The binder covers a mostly helical face of its target, a DUF3572 domain-containing protein from Rhodospirillales. A strip of nonpolar side chains runs across this surface, bordered by polar and charged ones, and two helices of the 78-residue minibinder lie against it.

Target sequence: MDPFKTYEPKPRPVAMKMTPGDAETIALQVVAWIIGDDTMRDRFISITGCGADDLRNRIDQPAFLGSVLDFLLADESSVLAFADHVGLPPDVAMMARAKLPGWSAPN

Starting binder sequence: MSEEEEESLSPLYNALKLARKLAKRAEEMDVDVLEILILIFKKLRKKLAEHDNEEKRKELKDFVKEIKEAKKIKKRKK

The predicted pose of the binder on its target:
Amino acid sequence: MDPFKTYEPKPRPVAMKMTPGDAETIALQVVAWIIGDDTMRDRFISITGCGADDLRNRIDQPAFLGSVLDFLLADESSVLAFADHVGLPPDVAMMARAKLPGWSAPN
Amino acid sequence: MSEEEEESLSPLYNALKLARKLAKRAEEMDVDVLEILILIFKKLRKKLAEHDNEEKRKELKDFVKEIKEAKKIKKRKK
Repeated sequence: MDPFKTYEPKPRPVAMKMTPGDAETIALQVVAWIIGDDTMRDRFISITGCGADDLRNRIDQPAFLGSVLDFLLADESSVLAFADHVGLPPDVAMMARAKLPGWSAPN
Repeated sequence: MSEEEEESLSPLYNALKLARKLAKRAEEMDVDVLEILILIFKKLRKKLAEHDNEEKRKELKDFVKEIKEAKKIKKRKK
């Protein structure tokens, strides 16, 4: 055991494979970040018209989660802000979108 | 870049970071927002239970409890 210390880490994958379940996990974090940030929450409601009741009723739907990722991906600054906030590579949101239904074009 | 820095790609690790940040600000949030956050983190905890990190899963559960308490306090003041 090396470095600075007295713990024994378990082996971990260097990178996780993205499954549809992983993509849903990413999308749920995006929703949480949006509603937890005053600016992003106001924008989301203004653009989508989706309020608290709609979120509660739709949060289980993979197609809805995909549309939330579409909202995020439409603005690169928002993608970078989310990724920085949670400590993820910016690519992750796009990778998650590709695994969720409801996208009618390949972007 | 070390392999330990690559752990930040884990959905569990990132969900915990987000939960910590939101829990610190829960007193500033409306009841409706808190209810949705509780719903989200319960779902995240369930999905992340399939990962092998029981300790991290328990930590997320504790964050959900903290947010619920903040919501309860806000309802009493209203």

Every structure and binding effect described here is computed, not measured. Substitutions are always in the binder, and each round is compared with the baseline, the best design so far.

## Round 1

Determine whether predicted binding rises after E4V/D32V.

Result: No, it stays flat, and the baseline stands. Binder position 4, in helix 1, makes no lasting target contact as either residue. In helix 2, D32 only grazes target A52, and valine grazes A52 and R56. Nonpolar side chains probably gain little when so loosely engaged.

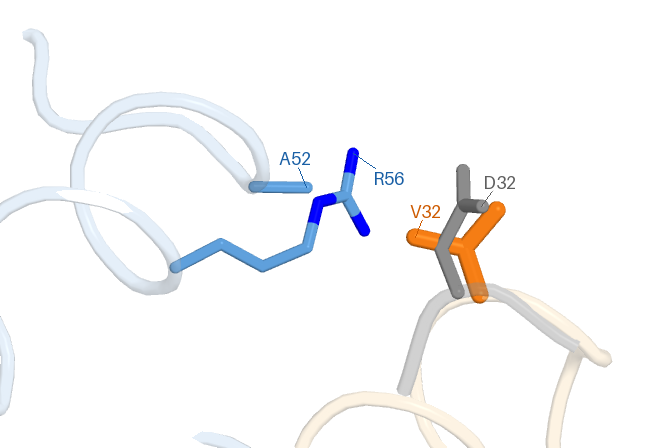
D32V near target A52 and R56, with the old side chain gray, the new one orange and target residues blue. Here and below, any dashes link polar atoms that lie close in one sampled model; the description keeps to bonds found in a majority of the models.

## Round 2

Does E6I/S10I/R25F help or hurt predicted binding?

Result: It hurts, so the baseline is unchanged. In helix 1, binder R25 hydrogen-bonds to the backbone of target G36, which a phenylalanine side chain cannot do. The new I6 makes no steady contact, and I10 just brushes target L88. The lost bond is a plausible cause, though it is not tested alone.

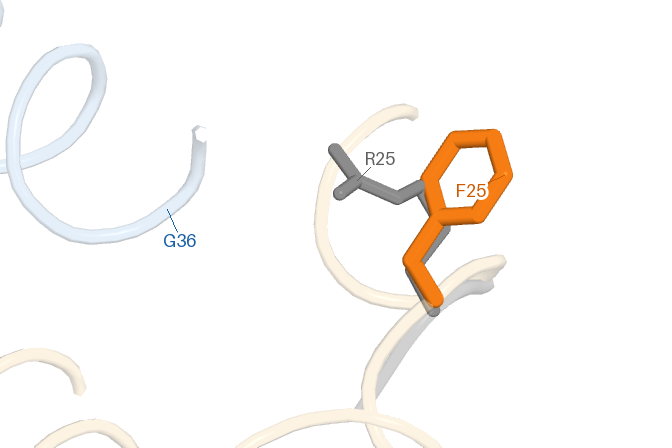
R25F near target G36.

## Round 3

Explain how S8E/F41Y changes predicted binding.

Result: It leaves binding as is, and neither substitution is kept. Binder position 8 holds no steady contact before or after. In helix 2, F41 rests against target A32, while the more polar tyrosine touches it only lightly.

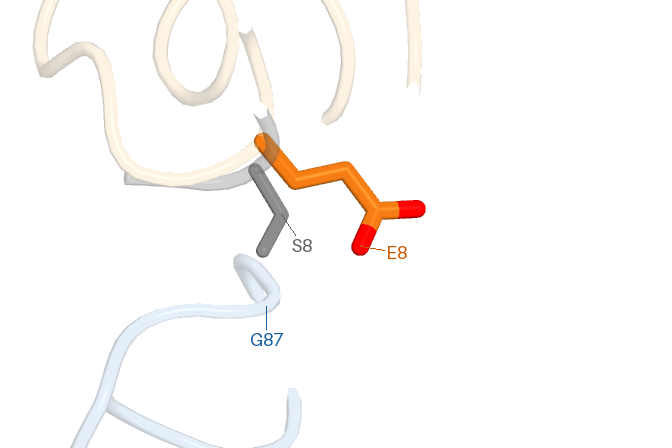
S8E with target G87.

## Round 4

Which direction does the predicted affinity move with V33Y?

Result: Nowhere; the baseline stays put. Like valine, tyrosine at this helix 2 position meets target I35 and R41, and its ring also reaches A52. However, binder P11 and A15 lose their hold on target T25 and Q29, which may cancel the gain.

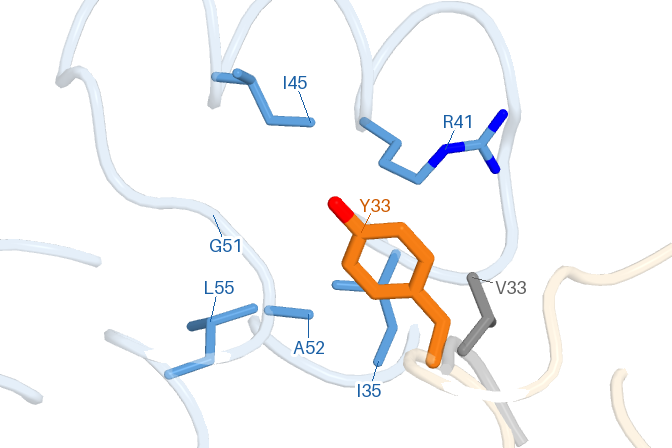
V33Y among target I35, R41 and A52.

## Round 5

Determine whether predicted binding rises after P11I/L18Q.

Result: Yes, it rises, and this becomes the baseline. In helix 1, P11 touches only target T25, whereas isoleucine spreads across D22, T25 and I26. Replacing proline may also steady the helix. Binder Q18 gives up leucine's contact with target W33 but hydrogen-bonds to the Q29 backbone. Nearby, binder S8 gains a bond to target D22, while binder A15 and K21 lose theirs to Q29 and H85. Either substitution could be responsible.

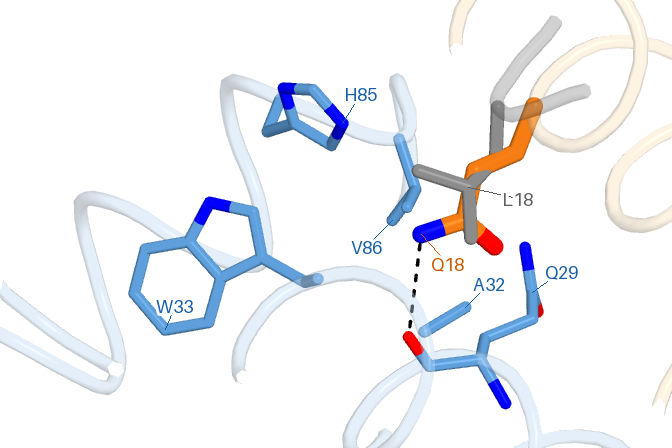
L18Q near target Q29, W33 and V86.

## Round 6

Does S8T/V33T help or hurt predicted binding?

Result: It helps, and both substitutions are carried forward. Binder T8 keeps serine's hydrogen bond to target D22 and adds close packing there, plausibly through its extra methyl group. T33, shaped much like valine, still lies against target I35. Binder E3 also reaches target K17. The new contacts are in helix 1, but the pair shares the credit.

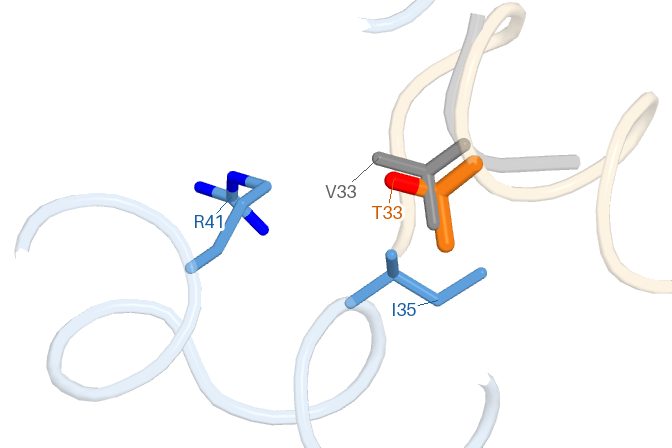
V33T beside target I35 and R41.

## Round 7

Explain how E7S/K21G changes predicted binding.

Result: It leaves binding as is, and the baseline holds. Binder position 7 trades faint contacts with target A15 and D22 for faint ones with M16 and K17. Glycine removes binder K21's hydrogen bond to the target H85 backbone, which has reappeared in this baseline. That intermittent bond seems dispensable.

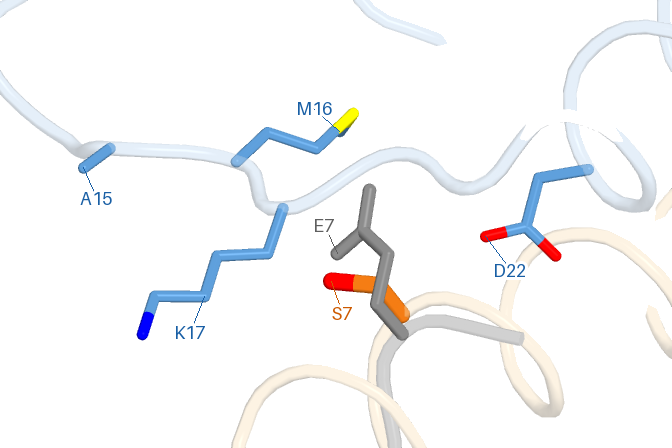
E7S near target A15, M16, K17 and D22.

## Round 8

Which direction does the predicted affinity move with R25W/I36H?

Result: Steeply downward, and the pair is discarded. The variant cannot be placed reliably on the target, so its contacts are unknown. In the baseline, binder R25 bonds to the target G36 backbone, and I36 in helix 2 nestles among target I35, A52 and L55. Polar histidine probably suits that greasy patch poorly, and tryptophan lacks arginine's flexible, charged tip. Either or both may be at fault.

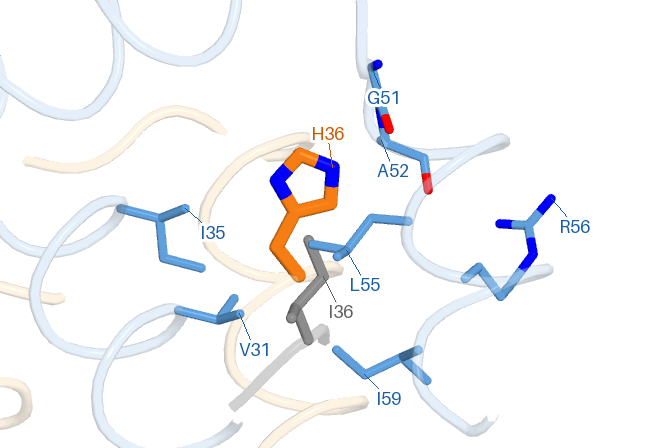
I36H amid target I35, A52 and L55.

## Round 9

Determine whether predicted binding rises after L22V/D32E/K47H.

Result: No, it falls, and the baseline remains. The shorter V22 in helix 1 loses leucine's contact with target A32. In this baseline, binder D32 lies against target A52 and forms a salt bridge with R56, but the longer glutamate only skims R56. In helix 2, H47 loses lysine's salt bridge to target E24 and its hydrogen bond to the G21 backbone. With all three positions loosening, no single cause stands out.

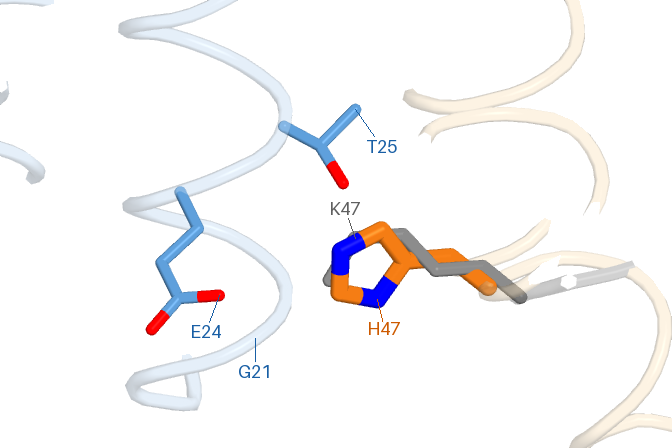
K47H near target G21, E24 and T25.

## Round 10

Does K21G/K47A help or hurt predicted binding?

Result: Neither, so the baseline stays. Removing both lysines erases their links to target H85, G21 and E24, and binder L22 slips off target A32. These contacts appear expendable, which suggests that losing K47's bonds does not by itself explain round 9.

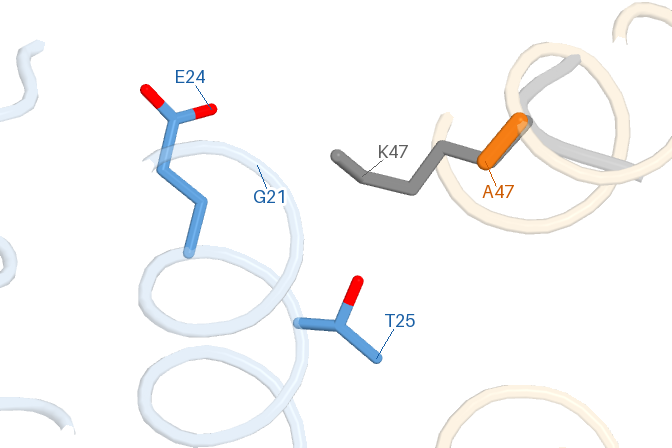
K47A near target G21, E24 and T25.

## Round 11

Explain how L44W changes predicted binding.

Result: It boosts binding and sets a new baseline. In helix 2, binder L44 has only a glancing contact with target T25. Tryptophan covers T25, L28 and Q29, although binder L22 loses touch with target A32. This substitution is made alone, so the credit is its own. The broad ring probably buries surface that leucine leaves open.

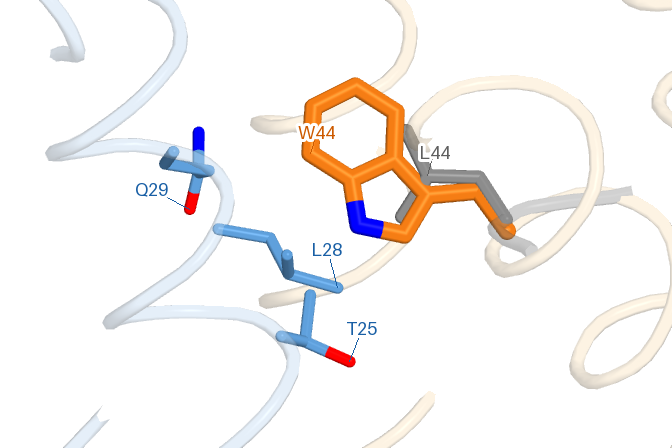
L44W against target T25, L28 and Q29.

## Round 12

Which direction does the predicted affinity move with E4M/L12A?

Result: Downward, and neither is kept. In helix 1, M4 firms up a weak contact with target T19, while A12 loses leucine's slight touch on target T25. Binder K47 gains a salt bridge to target D22. These contacts do not explain the drop, though L12 might help support the binder's own fold.

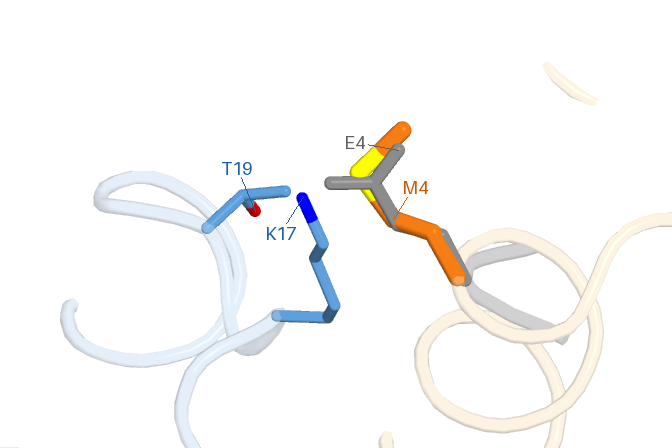
E4M near target K17 and T19.

## Round 13

Determine whether predicted binding rises after K43M.

Result: No, it stays flat, and lysine remains. In helix 2, binder K43 leans on target L28 and forms a salt bridge with D60. Methionine loses the charge but lies against L28, I59 and D60, so added packing may offset the missing bridge.

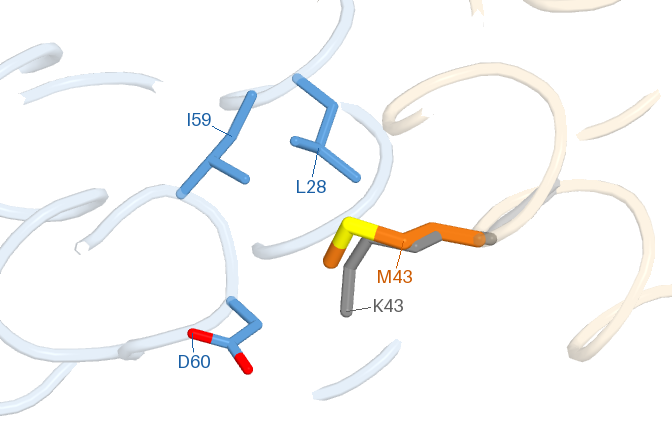
K43M beside target L28, I59 and D60.

## Round 14

Does E7I/I11T help or hurt predicted binding?

Result: Neither, and the baseline is retained. Binder I7 settles against target K17, where glutamate has only fleeting contacts nearby. The smaller T11 keeps target T25 and I26 but loses D22. Binder Q18 gains contacts with target H85 and V86. Gains and losses may balance.

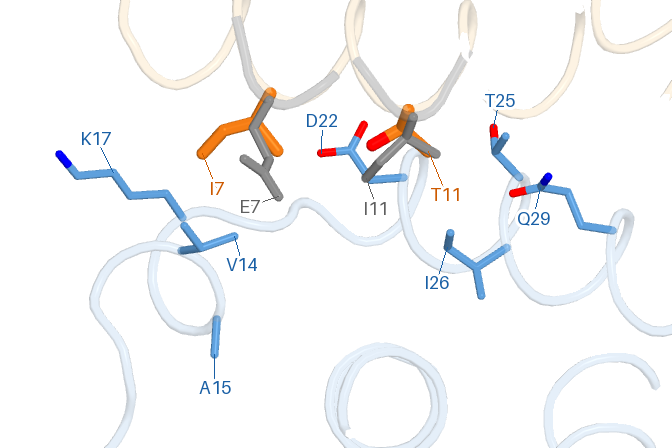
E7I/I11T near target K17, D22, T25 and I26.

## Round 15

Explain how E5Q/N14S/M29F changes predicted binding.

Result: It boosts binding, and all three join the baseline. In helix 1, binder S14 keeps asparagine's contact with target L88 and adds hydrogen bonds to Q29 and the V86 backbone. Its small hydroxyl side chain seems to fit between them. In the binder's loop, F29 rests on target G36, which methionine only skims. Position 5 makes no steady contact either way. S14 and F29 are the likelier contributors, but neither is isolated.

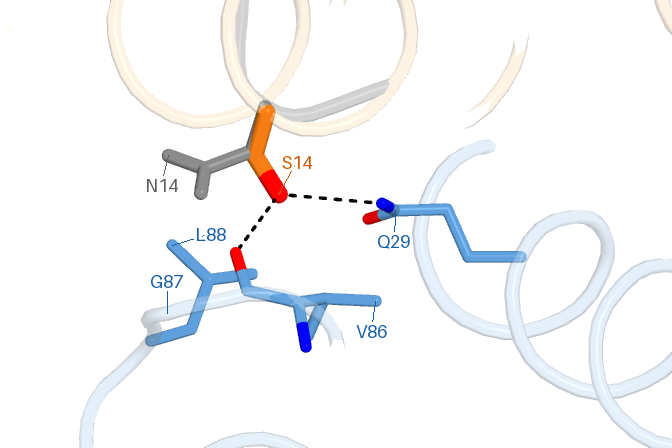
N14S among target Q29, V86 and L88.

## Round 16

Which direction does the predicted affinity move with E7S/S10Y?

Result: Nowhere, so the baseline holds. Binder S7 exchanges glutamate's packing against target M16 and K17 for a hydrogen bond to the K17 backbone. Y10 reaches target M16, L88 and P89, where serine has no steady contact, while binder T8 loses its packing against target D22. The extra contact with these possibly mobile loops brings no net gain.

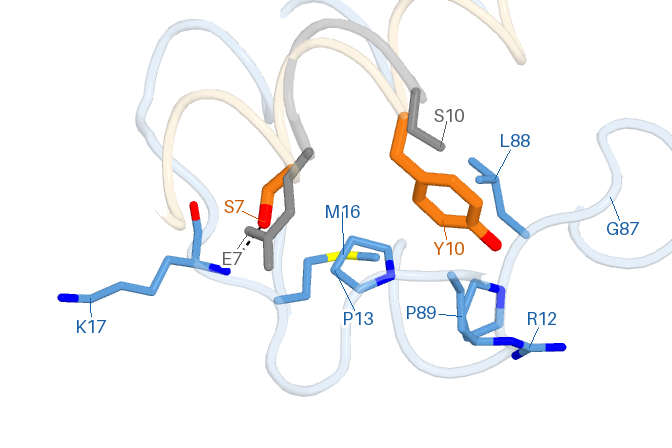
E7S/S10Y near target M16, K17, L88 and P89.

## Round 17

Determine whether predicted binding rises after E7Q/K47L.

Result: No, it stays flat, and the pair is dropped. Binder Q7 hydrogen-bonds to target D22 and the K17 backbone, while T8 again loses its packing against D22. L47 cannot keep the salt bridge to target E24, but binder K43 switches from target D60 to E24. The polar contacts seem to be rearranged to little effect.

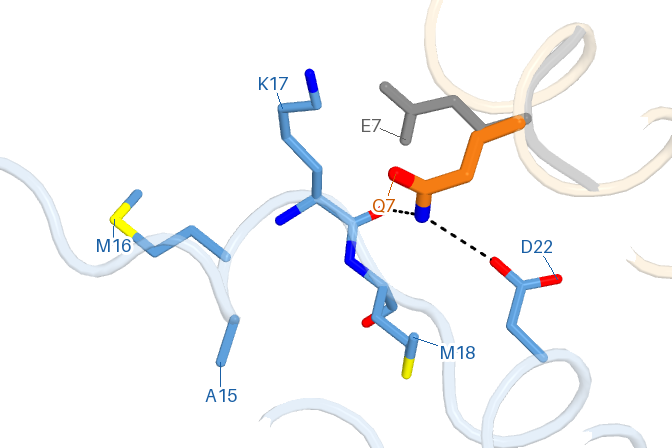
E7Q near target M16, K17 and D22.

## Round 18

Does E4A/E7S/K43M help or hurt predicted binding?

Result: Neither, and the baseline is unchanged. Binder A4 loses contact with target T19, and S7 only brushes target M16 and K17. M43 again trades the salt bridge with target D60 for added contact with I59. All three positions appear tolerant.

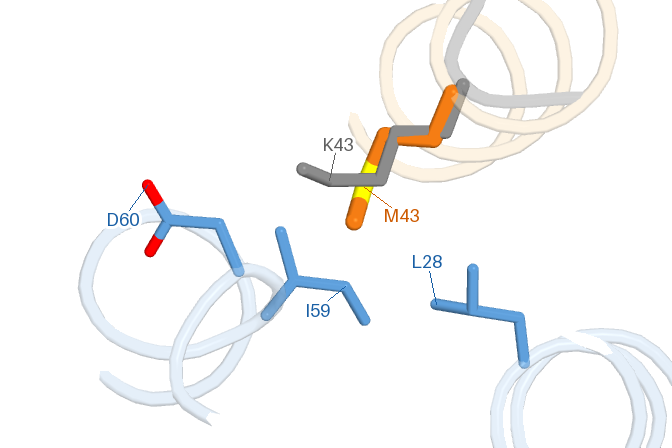
K43M with target L28, I59 and D60.

## What the target wants

The best design is the baseline from round 15, carrying E5Q/S8T/P11I/N14S/L18Q/M29F/V33T/L44W. It is predicted to bind far better than the start, with a confidently modelled interface.

Final binder sequence: MSEEQEETLSILYSALKQARKLAKRAEEFDVDTLEILILIFKKWRKKLAEHDNEEKRKELKDFVKEIKEAKKIKKRKK

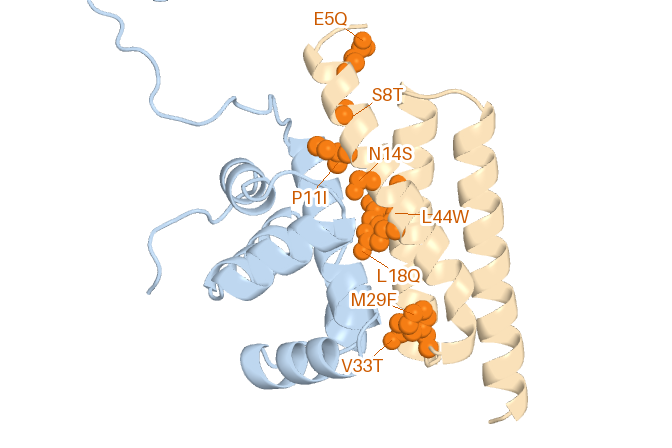
The final complex, with the target pale blue, the binder pale orange and side chains that differ from the start as orange spheres.

The predictions favor a nonpolar core on binder helix 2, where I36, L37 and I40 cover target L28, V31, A32, I35, A52, L55 and I59, although L37 and I40 are never varied. The clearest single lesson is the large aromatic W44, lying over target T25, L28 and Q29.

On helix 1, they favor branched side chains at 8 and 11, with threonine bonding to target D22 and isoleucine covering T25 and I26. Polar S14 and Q18 supply hydrogen bonds around target Q29. Further along, binder R25 and F29 meet target G36, and T33 meets target I35. This evidence comes from grouped substitutions, so individual shares are uncertain.

Designs with an aromatic at 25, histidine at 36, L22V/D32E/K47H or E4M/L12A all have weaker predicted binding, so these are best avoided, even though none of the individual substitutions is isolated. Binder positions 7, 21, 43 and 47 tolerate several changes, and neither extra loop contacts nor the salt bridges to target E24 and D60 appear to matter much.